Editing a nanobody against ribosomal protein bS16

The target is bS16, a protein of the small ribosomal subunit, here from a bacterium of the PVC group. Its binding site spans several strands and nearby loops, mixing hydrophobic side chains with polar and charged ones.

Target sequence: MALKIRLRQQGRRNHVVYRLVLADVESPRDGKYIELLGWYDPHSSINYQLKSERIFYWLERGAQLSSKAEALVKQGAPGVYSALLSKQEARKLVVRKKRRAYRQRRSTQREEAAKDATK

Starting nanobody: QVQLQESGGGLVQAGGSLRLSCAASGITLKDNLVAWYRQTPGKQRERIAIIFGDVPPKYVDSVKGRFTISRDDAKNTMYLQMNSLIPEDTAVYYCNLVYFRPSGDEEFWGRGTQVTVSS

A model of the two together, with the target as the first chain:
Amino acid sequence: MALKIRLRQQGRRNHVVYRLVLADVESPRDGKYIELLGWYDPHSSINYQLKSERIFYWLERGAQLSSKAEALVKQGAPGVYSALLSKQEARKLVVRKKRRAYRQRRSTQREEAAKDATK
Amino acid sequence: QVQLQESGGGLVQAGGSLRLSCAASGITLKDNLVAWYRQTPGKQRERIAIIFGDVPPKYVDSVKGRFTISRDDAKNTMYLQMNSLIPEDTAVYYCNLVYFRPSGDEEFWGRGTQVTVSS
Repeated sequence: MALKIRLRQQGRRNHVVYRLVLADVESPRDGKYIELLGWYDPHSSINYQLKSERIFYWLERGAQLSSKAEALVKQGAPGVYSALLSKQEARKLVVRKKRRAYRQRRSTQREEAAKDATK
Repeated sequence: QVQLQESGGGLVQAGGSLRLSCAASGITLKDNLVAWYRQTPGKQRERIAIIFGDVPPKYVDSVKGRFTISRDDAKNTMYLQMNSLIPEDTAVYYCNLVYFRPSGDEEFWGRGTQVTVSS
């Protein structure tokens, strides 16, 4: 089951309000959701509250983050967003190290095969 | 049967304190968005304090540091502790609840309680 954190539109056209929700990626945008993670009202002076710990919990478990939800998390839960970015950078370094080691092994194997082939 | 009943309003001298209560029946406050609003004659209602689940409360600047919103889940009651009151705090104070449903939000209001701060 692939999970996504996204904004779900509520309210009327003159007072649009959003929920930040955890949902199945295949669920319709306005369909059922698994967990309420926050709310956002662009027209209010107090305009959001986010369950930072619950957002981080799901992001650690591989939940996707829509671009609009990402913008809100960056603004309203910057510690969670920073932790996400740090984890992504660490993963990139591990992938680079694995690719470098793989290329070195293949280069060595090609040299050994070339030596055997000249015989 | 959802009812929100405010109490604790009255007349108080500037510099004094009041504690407002909002008792809820027919609906649980704990996992919902609950707020205090206030309204002076001829003006729109203003949301001044808000609590959402276990997320830290938020306040408008005019009351920050003087007012404290809290929730007693065992009594299903929300409070507003109002300290260092000034005449500008004179208003009708309303309890508001937004119940988040997968199919749509429901909004409930109390009838209000008058707070009058004399100089």

All structures and binding changes here are computed predictions, not lab measurements. Residues are numbered sequentially along each chain, not by an antibody scheme.

At the start, the nanobody's CDR2 loop lies against target W39, I46 and Q49, CDR1 touches W39, and CDR3 reaches R8 and R19. Each mutant edits the best nanobody so far, called the baseline, and is compared with it.

Does Y99L+S103R bring stronger predicted binding than the starting design? Yes, and it becomes the baseline. In CDR3, position 99 has no steady target contact as tyrosine or leucine, while 103 goes from grazing target R8 to grazing Q10. These contacts don't explain the gain, and neither edit can take the credit alone.

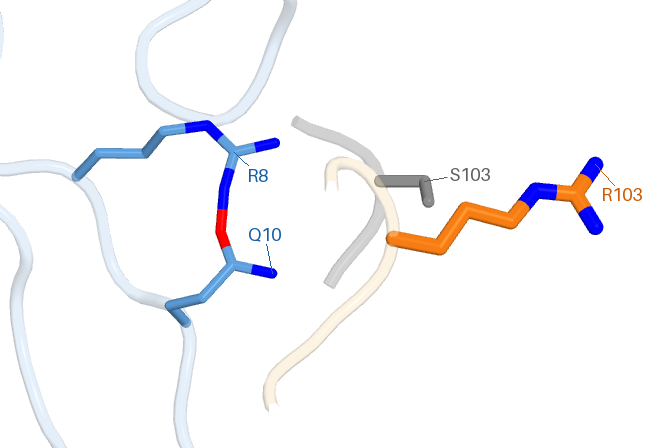
S103R near target R8 and Q10, with the old side chain gray, the new one orange and target residues blue. In every panel, a dashed line is a polar contact in that particular model; only those that persist from model to model count as bonds in the text.

What does I50F+F100W do to predicted affinity? It lowers it sharply. Binder I50 rests on target W39 and I46 and makes a backbone hydrogen bond to Q49, while binder F100 lies against target R19 and L36. The mutant cannot be placed reliably. Both side chains grow, so crowding is a plausible cause.

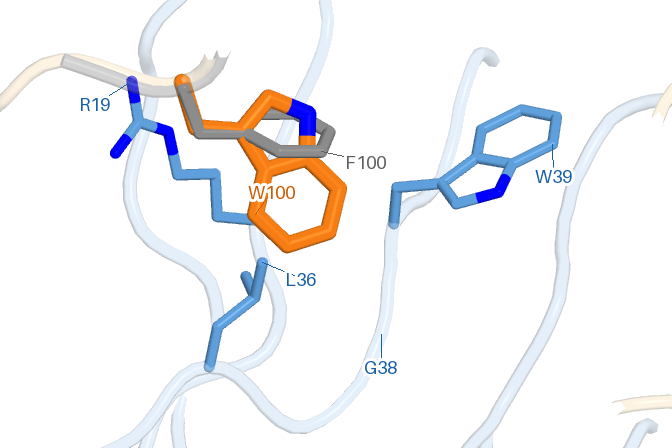
F100W laid onto the baseline's pose, beside target R19, L36, G38 and W39.

Is the F52Y+P56H mutant predicted to bind more tightly than the baseline? No, far less tightly. In CDR2, F52 covers target L36, G38, W39, Q49 and K51, and the binder's P56 backbone hydrogen-bonds to Q49. No dependable pose emerges afterward. The added hydroxyl may fit poorly, or losing proline may loosen the loop.

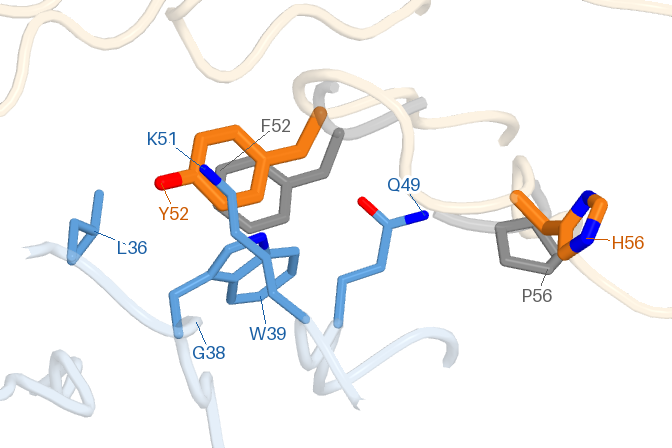
F52Y+P56H with target L36, G38, W39, Q49 and K51.

Would swapping the baseline for Y59G improve binding? No, the prediction is a large setback. This CDR2 position only brushes target I46 before and after, so contacts offer little explanation. Trading a large ring for flexible glycine may remove support from neighboring residues that do touch the target.

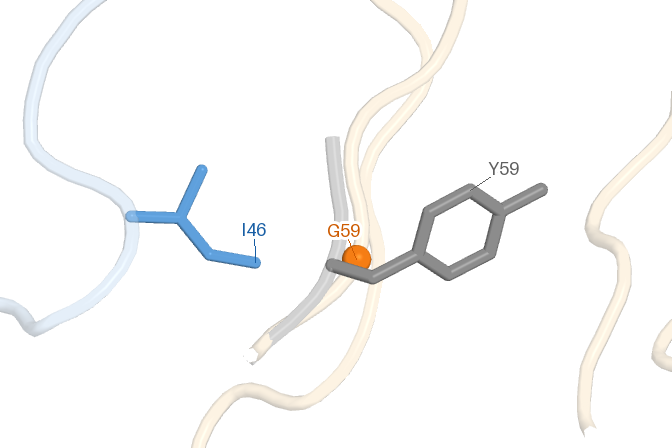
Y59G beside target I46.

Does L33R strengthen binding? Yes, stronger binding is predicted, and the edit joins the baseline. This CDR1 residue sits against target W39 as either leucine or arginine. Arginine's flat, positively charged tip can interact favorably with a tryptophan ring, which may explain the gain.

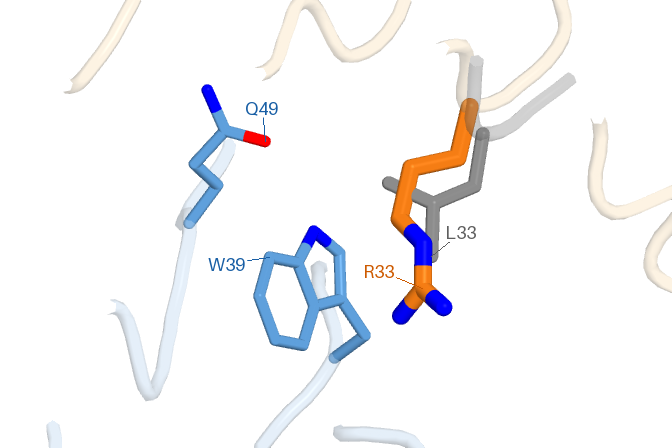
L33R with target W39 and Q49.

How does I50P+I51L affect predicted affinity? It drops steeply. In CDR2, I50 contacts target W39 and I46 and bonds to Q49 through its backbone, while binder I51 just skims Q49. The mutant's position on the target is uncertain. Proline restricts the backbone and lacks an amide hydrogen, so it could disrupt that pairing, though I51L may contribute.

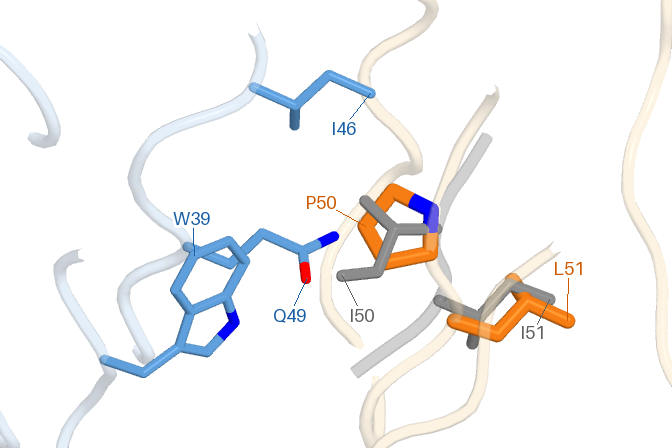
I50P+I51L laid onto the baseline's pose, with target W39, I46 and Q49.

Does the R33L+I51H mutant bind more tightly? No, it is expected to bind much less tightly. Binder position 33 still meets target W39, and binder 51 still grazes target Q49. Returning to leucine undoes the earlier gain, and a polar histidine at 51 may also disturb the nanobody's own packing.

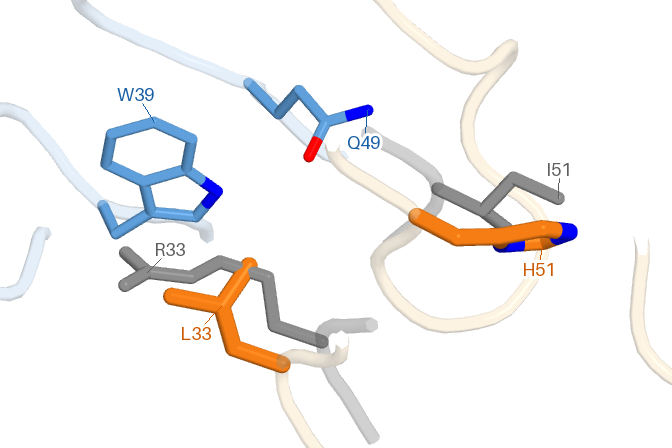
R33L+I51H with target W39 and Q49.

Would I50N+R101M be an improvement? No, it is a major predicted setback. Binder N50 keeps the backbone bond to target Q49 and the contact with I46, but loses W39. In CDR3, M101 preserves the backbone bond to target R19. Lost hydrophobic packing at 50 is the likelier cause, though the pair doesn't isolate it.

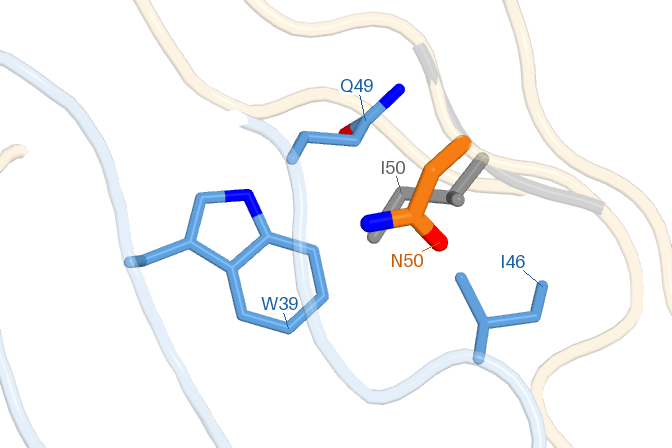
I50N with target W39, I46 and Q49.

Does L29Y+V34M produce stronger binding? Yes, computed binding improves, and both edits are carried forward. Neither CDR1 position touches the target steadily, before or after. Elsewhere, binder D31 now meets target L36, binder I50 packs against target Q49, and binder F100 gains a backbone hydrogen bond to target R19. The pair may work indirectly, by adjusting how the loops sit.

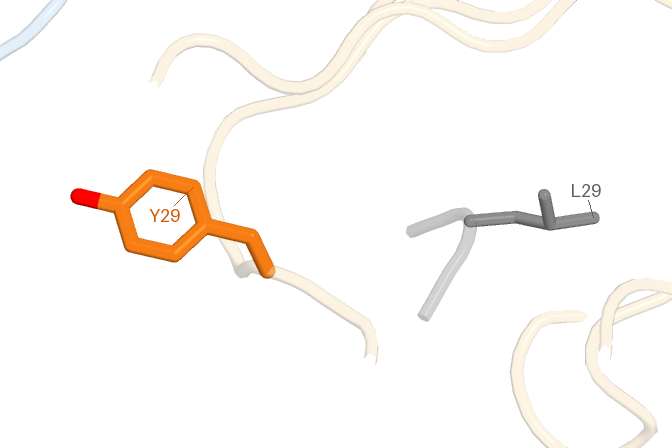
L29Y, with the old binder laid onto the new pose and no target residue close enough to draw.

What does V55N do to affinity? It lowers it, by prediction. This CDR2 valine lies against target Q49 and K51, whereas asparagine hydrogen-bonds to the backbone of target L50. Binder D31 gains a salt bridge with target K51, and binder P102 loses its backbone bond to target R8. The new polar contacts apparently fail to repay what is lost.

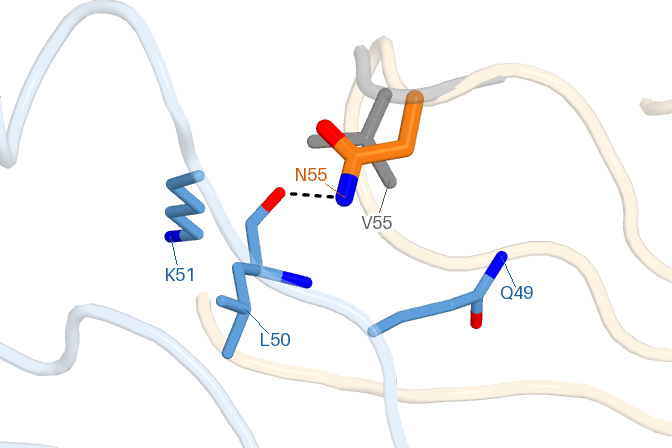
V55N with target Q49, L50 and K51.

Does the K58R mutant hold the target more tightly? No, it is modelled to bind about as tightly, so lysine stays. Both residues at this CDR2 position contact target I46 and Q49 and hydrogen-bond to the Y48 backbone. Arginine adds packing against Y48, but either long, positive side chain seems to serve.

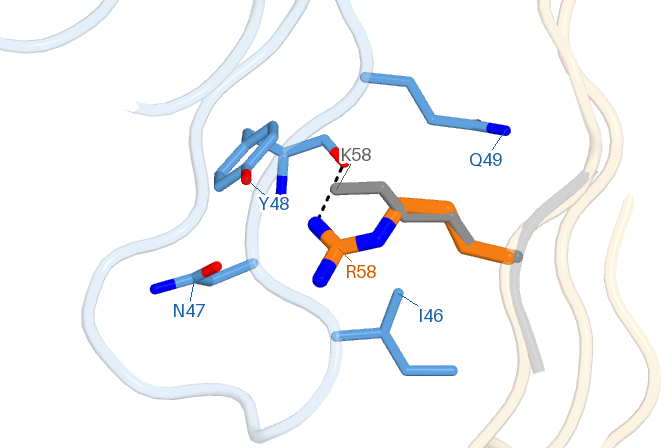
K58R with target I46, N47, Y48 and Q49.

Would adopting F52W improve binding? No, it is a predicted sideways move, and the baseline stands. Tryptophan covers the same target patch as phenylalanine, suggesting room for a larger ring. Any benefit may be offset elsewhere, as binder D31 loses target L36 and binder F100 loses its backbone bond to target R19.

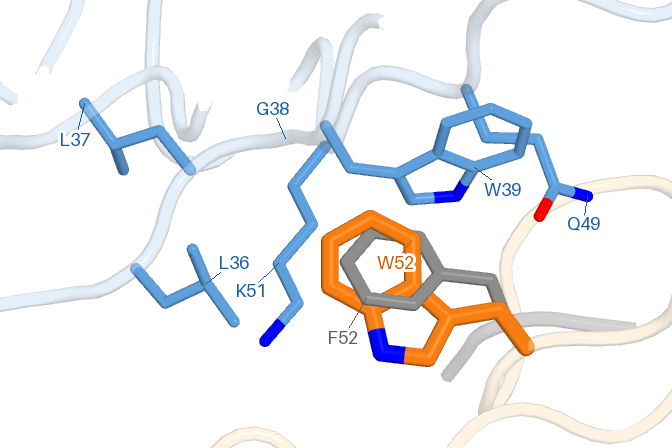
F52W with target L36, L37, G38, W39, Q49 and K51.

Does R33V+I51L lead to stronger binding? No, predicted binding weakens. Binder V33 still touches target W39, and binder L51 remains at the fringe of target Q49. Valine lacks arginine's reach and charge, which could matter beside the ring, but leucine may also alter the support for CDR2.

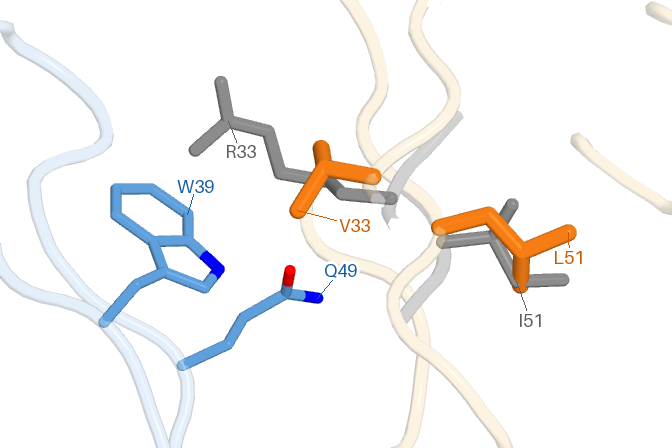
R33V+I51L with target W39 and Q49.

What happens to affinity with R33F+G104Q? It is predicted to fall. Binder F33 stays on target W39, and CDR3 position 104 still only brushes target Q10 and R19. Binder R47 gains contact with target I46 and binder E107 forms a salt bridge with target R12, while binder I50 loses its packing against target Q49. Removing the charge at 33 may be costly, though the second edit clouds that reading.

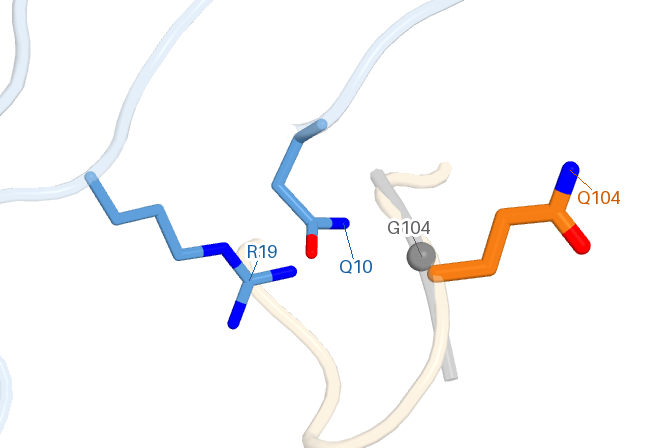
G104Q near target Q10 and R19.

Does the G104A mutant bind more tightly than the baseline? No, computed binding is about the same, and glycine stays. Alanine makes the same glancing contact with target Q10 and R19, so its methyl group seems neither to help nor to obstruct.

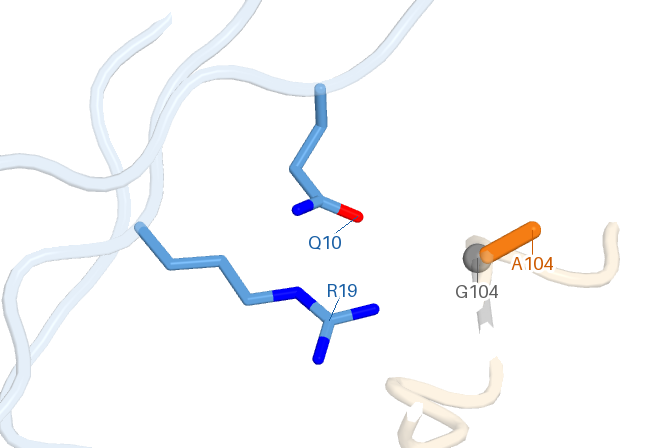
G104A near target Q10 and R19.

Would switching to F52W+R101A improve the design? No, predicted binding is about level, and neither edit is kept. Binder W52 covers the same patch, and binder A101 retains the backbone bond to target R19, suggesting that this side chain is dispensable. Binder D31 trades target L36 for a salt bridge with K51, while binder F100 and P102 lose their backbone bonds to target R19 and R8.

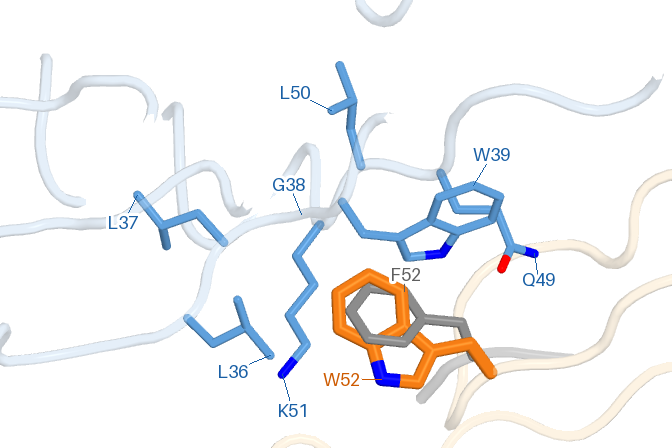
F52W with target L36, L37, G38, W39, Q49, L50 and K51.

The best design overall carries L29Y+L33R+V34M+Y99L+S103R. It is predicted to bind far better than the start, with a confidently modelled interface.

Final sequence: QVQLQESGGGLVQAGGSLRLSCAASGITYKDNRMAWYRQTPGKQRERIAIIFGDVPPKYVDSVKGRFTISRDDAKNTMYLQMNSLIPEDTAVYYCNLVLFRPRGDEEFWGRGTQVTVSS

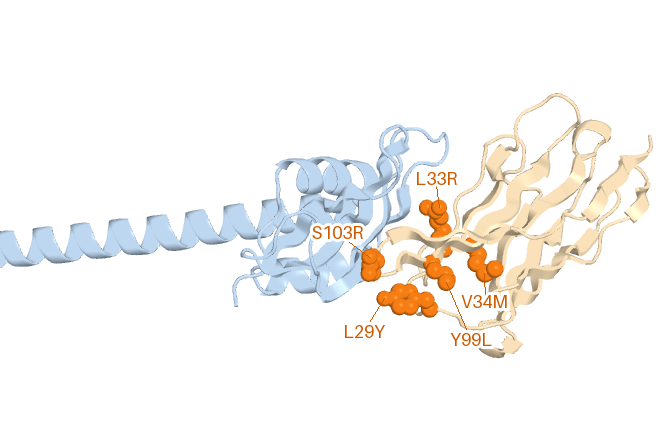
The final complex, with the target pale blue, the binder pale orange and side chains that differ from the start as orange spheres.

The predictions favor a binder that covers target W39 and its neighbors with arginine at 33, isoleucine at 50 and phenylalanine or tryptophan at 52. Around these, they prefer the binder's hydrophobic V55 to asparagine and accept lysine or arginine at 58. Binder R47 and V60 meet the target loop around I46, though neither is tested. CDR3 holds target R19 and R8 through backbone bonds from positions 100 to 102, with binder F100 packing against R19 and binder D105 pairing with its charge.

The predictions also favor keeping the pairs L29Y+V34M and Y99L+S103R, despite their scant direct contact. They argue against glycine at 59 and, less certainly because the edits come in pairs, against replacing binder I50 or I51 or introducing F52Y, P56H or F100W. Above all, they favor preserving the shape and hydrophobic packing of CDR2 over simply adding polar contacts.